Client: The target is phosphoribosyl-ATP pyrophosphatase from Gammaproteobacteria: MSNVLKQLETILQQRKQEDSTSSYVASLYDKGLDTILKKIGEEATETVIAAKSGDKEQIIYETADLWFHSLVLLAQQDLSAEDVLNELERRFGLSGLDEKASRTK

The starting nanobody, numbered sequentially along its chain, is: DVQLVESGGGVVQPGGSLRLSCVASGYTRGVGIYGWYRQAPGKEREKVAHIDDDDSTTYADSAKGRFTISRDESKNTVYLQMNSLRPEDTAAYYCRAIDKVLGPEYWGQGTLVTVSS

The two are predicted to dock like this:
Amino acid sequence: MSNVLKQLETILQQRKQEDSTSSYVASLYDKGLDTILKKIGEEATETVIAAKSGDKEQIIYETADLWFHSLVLLAQQDLSAEDVLNELERRFGLSGLDEKASRTK
Amino acid sequence: DVQLVESGGGVVQPGGSLRLSCVASGYTRGVGIYGWYRQAPGKEREKVAHIDDDDSTTYADSAKGRFTISRDESKNTVYLQMNSLRPEDTAAYYCRAIDKVLGPEYWGQGTLVTVSS
């Protein structure tokens, strides 16, 4: 995982302590969960639009916006990108040959 | 990139009104917050008002009740309506755009407001 993702998570946690007028993310935390969820839906829609248009630069840009707002959701819920990566790794492990482990914490 | 161009500044008497405009161009979808700032000669630049993409607004204490920030999404334009102007409102007024995803901030060239008796 790139250092960028870890840096983003650190910033997102710091922004929980900031005044809601000092940054976009601080304003999202102040507005609450429903606003963050709305942004995720909007950015997902914009990603679809960018892909249909075939504009590769815009696809990257809107995907980054979608990822960012997903990280905001995780941080708001006291979760992290590591939690998501662990779940994905678990799914790769389920394709493992001799390990027939049930889901663990 | 986002480019911001302010207009609407001028000379006005105390108690008068002005409306500033900030036209945004370029990739404006990345902007999460627009703001108006001002800088009087010899002073540090200070926040006047912010508006976000849900039209929620905040104001500096010096602007509350007298100034209104608004936007017209269809024109990519942000406004600052300034009423009951005072000599201490004399400053260069700047439009600022704050990116959603920690991108660079953007500033306009400024527009001068002079309030004189």

Consultant: All structures and outcomes here are computed predictions, not measurements.

Client: What does Val101Phe in CDR3 do?

Consultant: Predicted binding is essentially unchanged. Valine packs against the target's Phe68, and phenylalanine keeps that contact while also reaching the target's Asp65. The larger ring seems to fit without adding much, so the starting design remains the parent sequence.

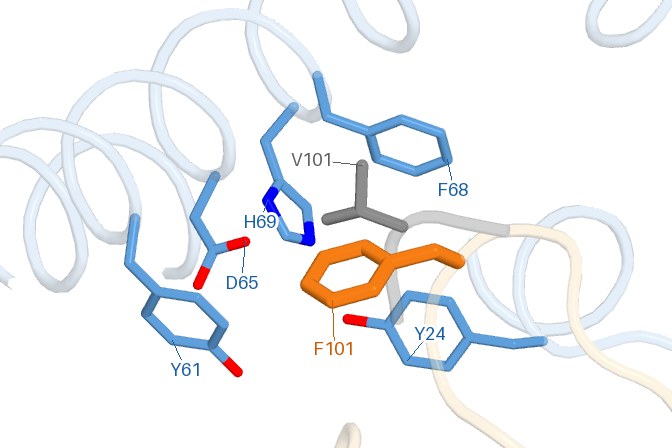
Val101Phe near target Asp65 and Phe68, with the old side chain gray, the new one orange and target residues blue, as in every close-up. Dashes in these pictures mark polar contacts in a single prediction; the description keeps to bonds found in a majority of the models.

Client: And Gly32Phe in CDR1?

Consultant: Predicted affinity is lower. Glycine only grazes the target's Tyr24, and with phenylalanine the binder has no reliable pose. The ring may lack room, but there are no trustworthy contacts to confirm that.

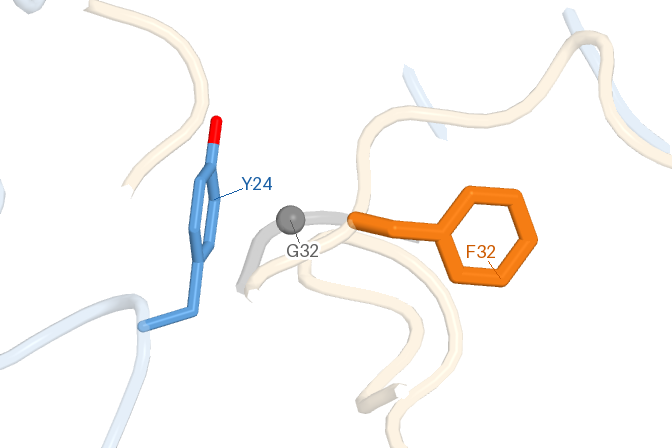
Gly32Phe beside target Tyr24, with the variant overlaid on the parent's pose.

Client: What about Ile33Tyr, next door?

Consultant: This variant is a poorer predicted binder. Isoleucine rests against the target's Tyr24, whereas tyrosine leaves the binding arrangement uncertain. The site may prefer a compact aliphatic side chain to a long aromatic one.

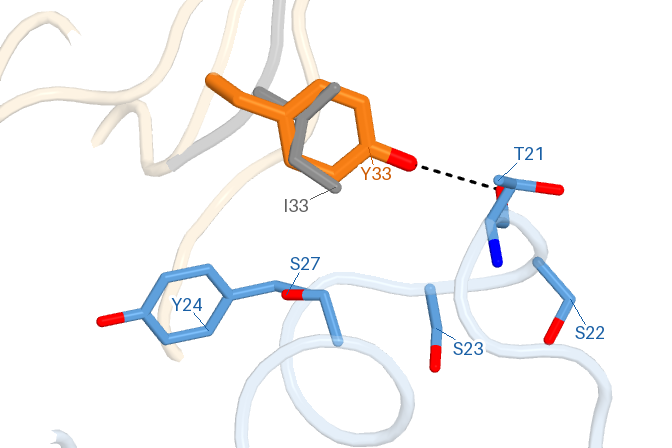
Ile33Tyr with target Thr21, Ser22, Ser23 and Tyr24.

Client: How do Ser56Asp in CDR2 and Leu102Met in CDR3 fare together?

Consultant: Predicted affinity rises. Serine hardly reaches the target's Lys31, while aspartate forms a salt bridge with it. Methionine keeps leucine's packing on target Ile11, gives up Phe68 and gains a backbone hydrogen bond to Arg15. The added charge pairing is a plausible cause, but the mutations cannot be credited separately. Both enter the parent sequence.

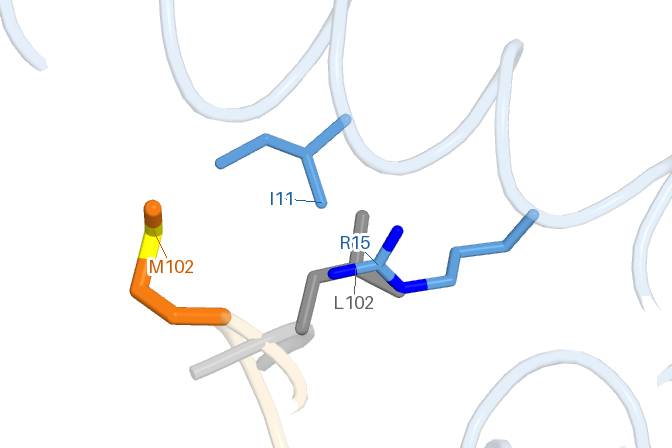
Leu102Met with target Ile11 and Arg15, the old binder overlaid on the new pose.

Client: What happens with Tyr27His in CDR1?

Consultant: Predicted binding stays about level. Tyrosine only brushes the target's Tyr61 in this parent, and histidine makes no lasting contact, so there seems little to lose. Tyrosine stays.

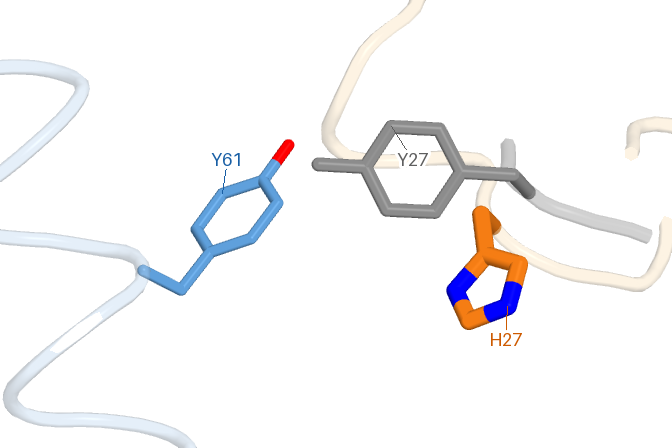
Tyr27His near target Tyr61.

Client: And Gly103Asn in CDR3?

Consultant: It is predicted to improve binding. Glycine makes only glancing contact with the target's Arg15. Asparagine hydrogen-bonds to target Glu18 and packs against Ser23, so its small amide appears well suited to this polar loop. Although the binder's Met102 loses its backbone bond to Arg15, the mutation is carried forward.

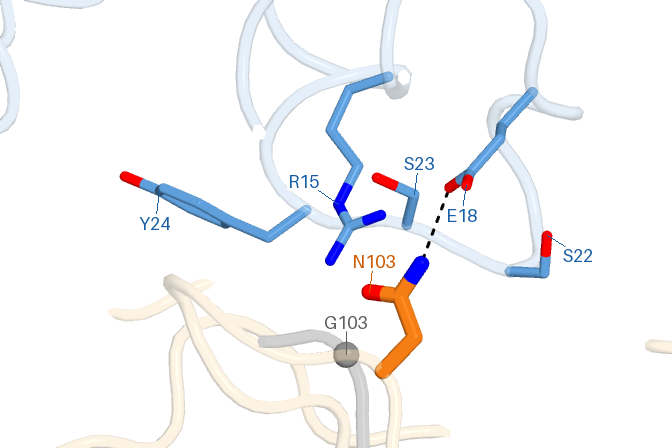
Gly103Asn with target Arg15, Glu18 and Ser23.

Client: What do Val101Met and Pro104Ile do in that same loop?

Consultant: Predicted affinity is much higher. Like valine in this parent, methionine touches the target's Phe68 and makes a backbone hydrogen bond to Arg15, but it also reaches Leu8. Neither proline nor isoleucine at 104 holds a target contact. Elsewhere, the binder's Asp54 gains salt bridges to target Lys31 and Lys38.

Methionine may fill the hydrophobic patch better, and removing proline may let the loop settle differently, but their shares are unknown. Both join the parent sequence.

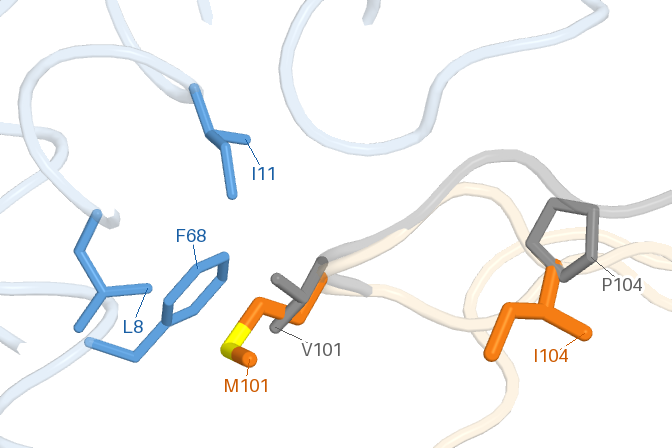
Val101Met and Pro104Ile with target Leu8, Ile11 and Phe68.

Client: How about Asn103Met?

Consultant: Predicted affinity falls sharply. Methionine gives up asparagine's contacts with target Glu18 and Ser23 and lies against Ile11, which the binder's Met102 stops touching. The binder's Arg96 also loses its hydrogen bond to the backbone of target Thr21. Trading a polar anchor for hydrophobic contact seems to unsettle the loop.

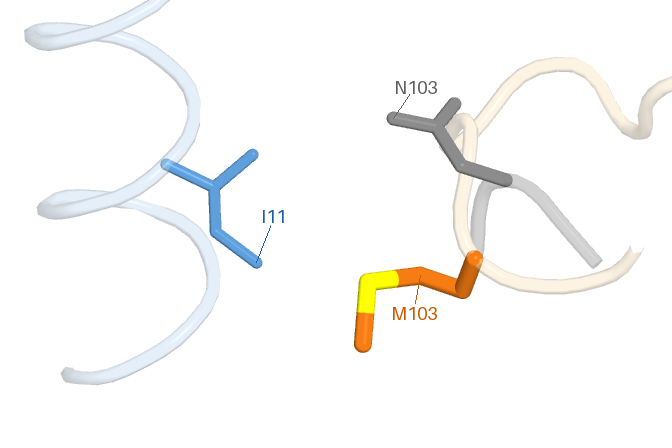
Asn103Met with target Ile11, the old binder overlaid on the new pose.

Client: And Thr58Ile in CDR2 together with Asn103Gly?

Consultant: The pair is predicted to impair binding. Isoleucine packs against the target's Thr21, which threonine only skims, but glycine loses the contacts with target Glu18 and Ser23. Since asparagine beats glycine in the earlier single change, that reversal is the likelier cause. Isoleucine's own effect is unresolved.

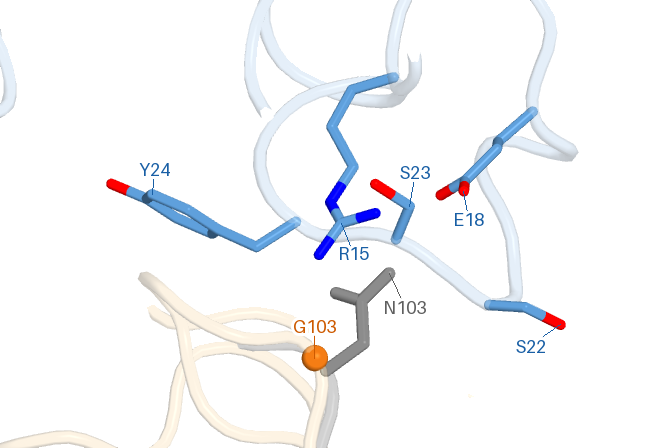
Asn103Gly with target Arg15, Glu18 and Ser23.

Client: What comes of Asp53Gln and Asp54Asn in CDR2?

Consultant: Predicted binding is reduced. Asp53 forms a salt bridge with the target's Lys39, and Asp54 with Lys31, Lys38 and Lys39. The neutral amides lose all of these: glutamine grazes target Tyr24 and Lys39, and asparagine merely rests on Lys39. This lysine cluster appears to favor negative charge, even though Asp54 also sits near the target's acidic Glu42.

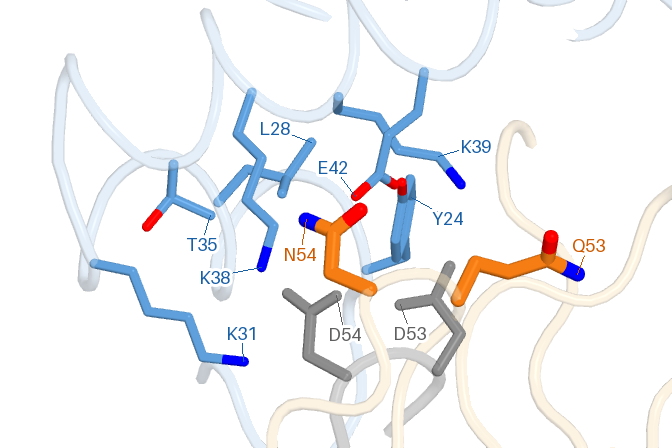
Asp53Gln and Asp54Asn with target Lys31, Lys38, Lys39 and Glu42.

Client: What about Asp99Glu in CDR3?

Consultant: This variant is a better predicted binder. Its own contacts do not explain why, since aspartate scarcely touches the target's Tyr24 and glutamate has no steady partner. New hydrogen bonds appear elsewhere, from binder Tyr27, Arg29 and Arg96 to target Tyr61, Gln58 and Ser22 respectively. The effect may be indirect, through loop shape. Glu99 becomes part of the parent sequence.

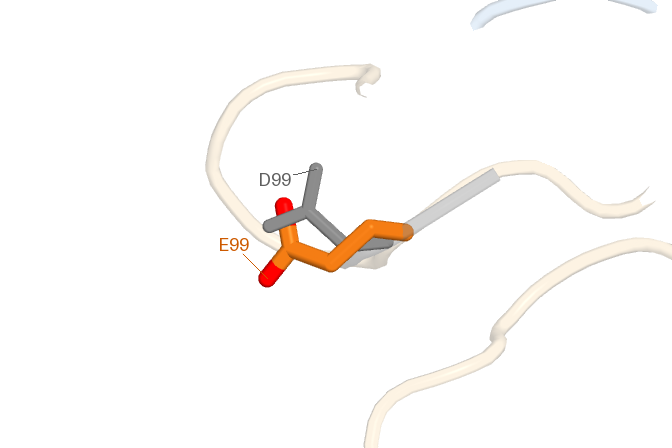
Asp99Glu, with no target residue close enough to be drawn.

Client: How does Asn103Leu compare?

Consultant: Predicted affinity is far lower. Leucine still lies against the target's Arg15, Glu18 and Ser23, but cannot make asparagine's hydrogen bond to Glu18. The binder's framework Lys47 also loses a salt bridge to target Asp19. Similar size is apparently not enough without the polar group.

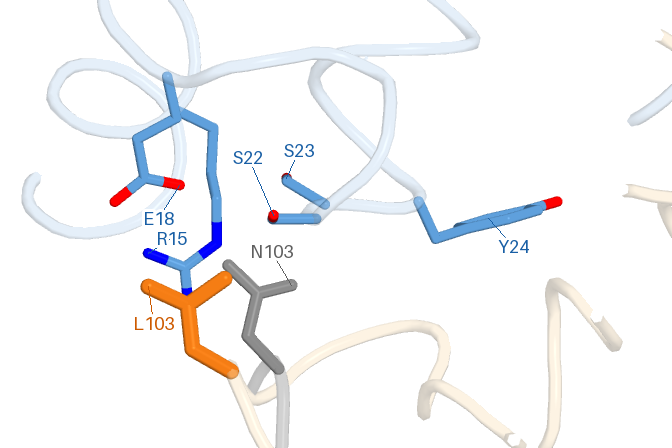
Asn103Leu with target Arg15, Glu18 and Ser23.

Client: And Gly32Ser in CDR1?

Consultant: Predicted affinity falls. Serine makes fuller contact with the target's Tyr24 than glycine does, but binder Tyr27 and Arg29 lose their hydrogen bonds to target Tyr61 and Gln58. Even a small side chain may shift this loop.

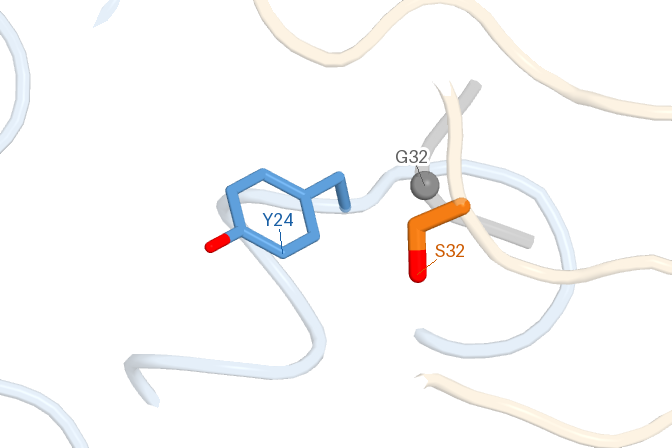
Gly32Ser beside target Tyr24.

Client: What about Gly32Gln?

Consultant: It is a much poorer predicted binder. Glutamine also presses against the target's Tyr24, and binder Tyr27 again loses its hydrogen bond. With phenylalanine, serine and glutamine all trailing glycine, the position probably needs either minimal bulk or glycine's backbone freedom.

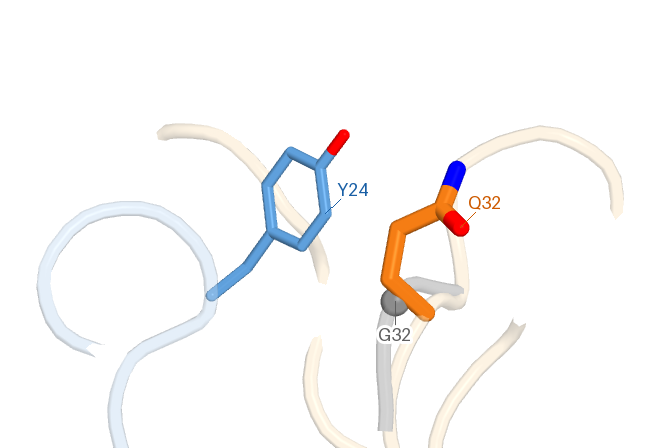
Gly32Gln beside target Tyr24.

Client: How do Gly30Thr in CDR1 and Asn103Arg in CDR3 turn out?

Consultant: Predicted binding is greatly reduced. Threonine makes a backbone hydrogen bond to the target's Tyr61, which glycine barely reaches. Arginine forms a salt bridge with target Glu18, but brings positive charge close to Arg15 and loses the Ser23 contact. A long cation may suit this site poorly, as other replacements of asparagine do, though threonine could share the cost.

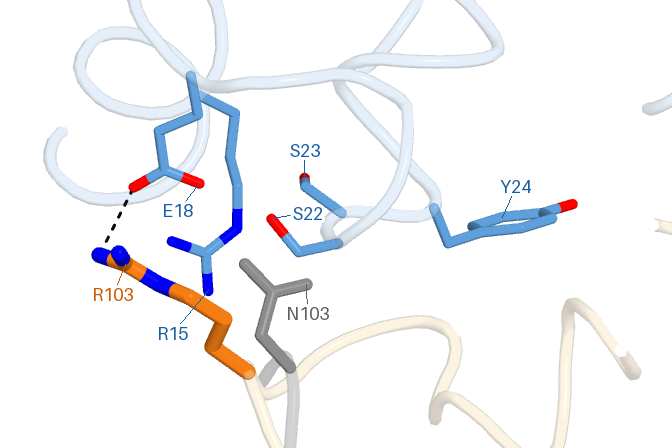
Asn103Arg with target Arg15, Glu18 and Ser23.

Client: And Tyr27Arg in CDR1?

Consultant: Predicted affinity hardly moves. Tyrosine now packs against and hydrogen-bonds to the target's Tyr61, while arginine makes no stable contact. That interaction therefore seems dispensable, and its loss alone is unlikely to explain the declines in other variants. The parent sequence keeps tyrosine.

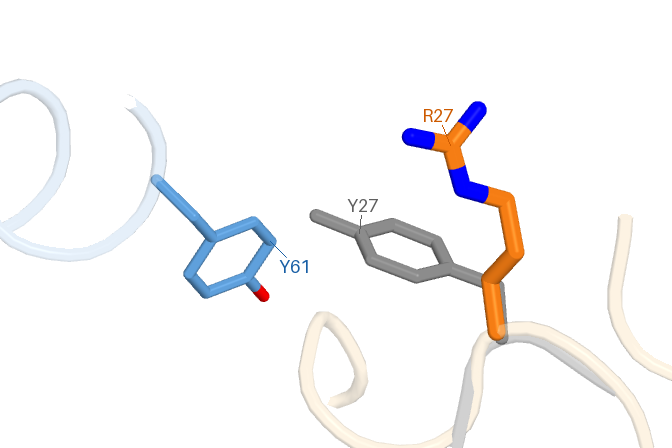
Tyr27Arg near target Tyr61.

Client: What do Asp54Gln in CDR2 and Met101Leu in CDR3 do?

Consultant: Together they are predicted to impair binding. Glutamine loses aspartate's salt bridges to target Lys31, Lys38 and Lys39, and only leans on Lys39. Leucine preserves methionine's contacts with target Leu8, Phe68 and Arg15, and adds Ile11. The lost charge looks the likelier explanation, although neither mutation is tested alone.

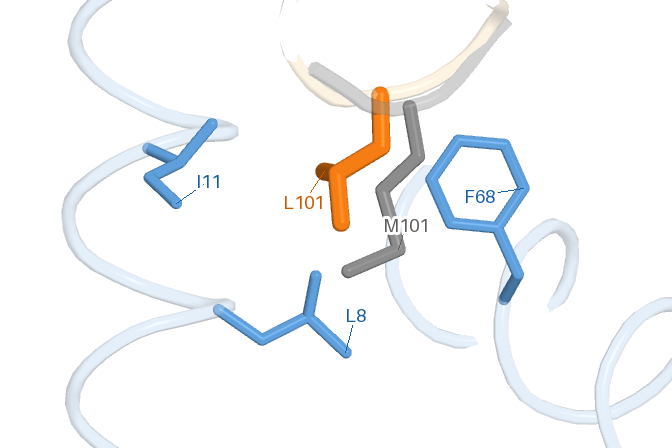
Met101Leu with target Leu8, Ile11 and Phe68.

Client: How about Arg29Lys in CDR1?

Consultant: Predicted binding is about the same. Lysine loses arginine's hydrogen bond to target Gln58 and its salt bridge to Glu62, but still packs on Tyr61 and adds a backbone hydrogen bond there. Either the changes offset each other or those polar contacts matter little. Arginine stays.

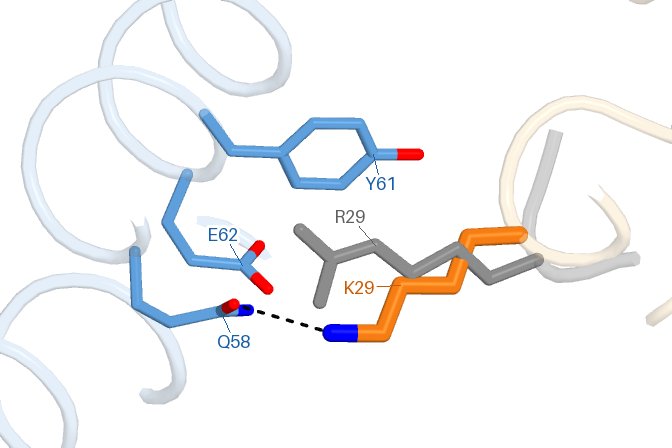
Arg29Lys with target Gln58, Tyr61 and Glu62.

Client: And Arg96His with Met101Trp, both in CDR3?

Consultant: Predicted affinity is lower. Arginine hydrogen-bonds to the target's Ser22 and the backbone of Thr21, while the shorter histidine holds neither. Tryptophan keeps the contacts with target Phe68 and Arg15, but swaps Leu8 for Ala64. Either the lost bonds or the altered hydrophobic fit could be responsible.

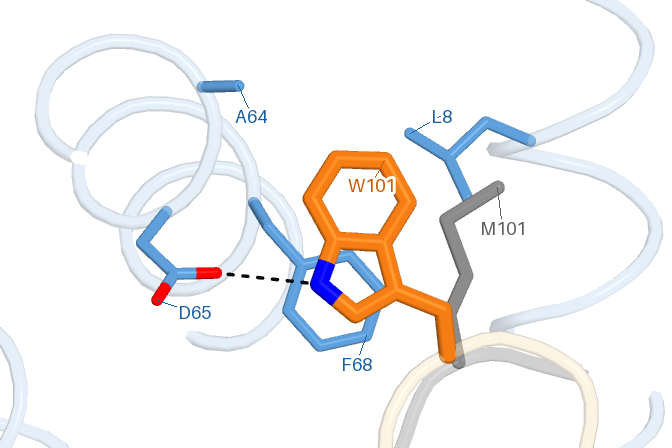
Met101Trp with target Leu8, Ala64 and Phe68.

Client: Which design is best overall?

Consultant: The parent sequence carrying Ser56Asp, Asp99Glu, Val101Met, Leu102Met, Gly103Asn and Pro104Ile. It has a confidently modelled interface and is a far better predicted binder than the start: DVQLVESGGGVVQPGGSLRLSCVASGYTRGVGIYGWYRQAPGKEREKVAHIDDDDDTTYADSAKGRFTISRDESKNTVYLQMNSLRPEDTAAYYCRAIEKMMNIEYWGQGTLVTVSS

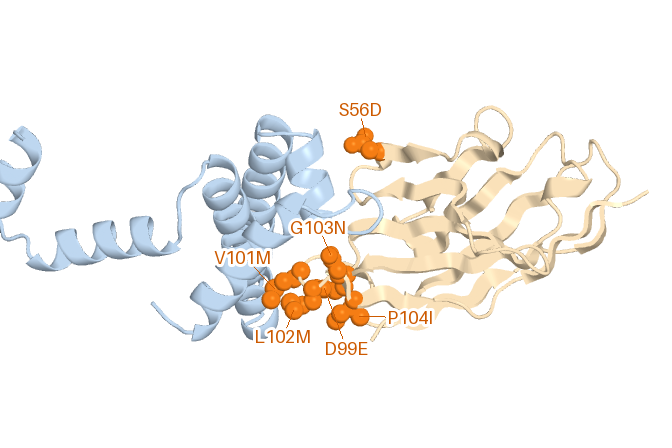
The final complex, with the target pale blue, the binder pale orange and side chains that differ from the start as orange spheres.

Client: What does this target want from a binder?

Consultant: The predictions favor matching three surfaces. The target's Lys31, Lys38 and Lys39 suit an acidic CDR2, with aspartates at binder positions 52, 53, 54 and 56. Its Leu8, Ile11 and Phe68 suit hydrophobic side chains at binder 101 and 102, both methionine in the best design. Its loop from Glu18 to Ser23 suits polar partners, most clearly the binder's Asn103, alongside Arg96 and Lys47.

Near target Tyr24, the predictions favor keeping the binder's Gly32 and Ile33. Binder Glu99 appears to help indirectly, Ile104 is supported only together with Met101, and positions 27 and 29 tolerate the changes tried. The predictions argue against neutralizing the CDR2 aspartates, adding a side chain at 32, placing tyrosine at 33, or replacing Asn103 with a hydrophobic or long charged residue.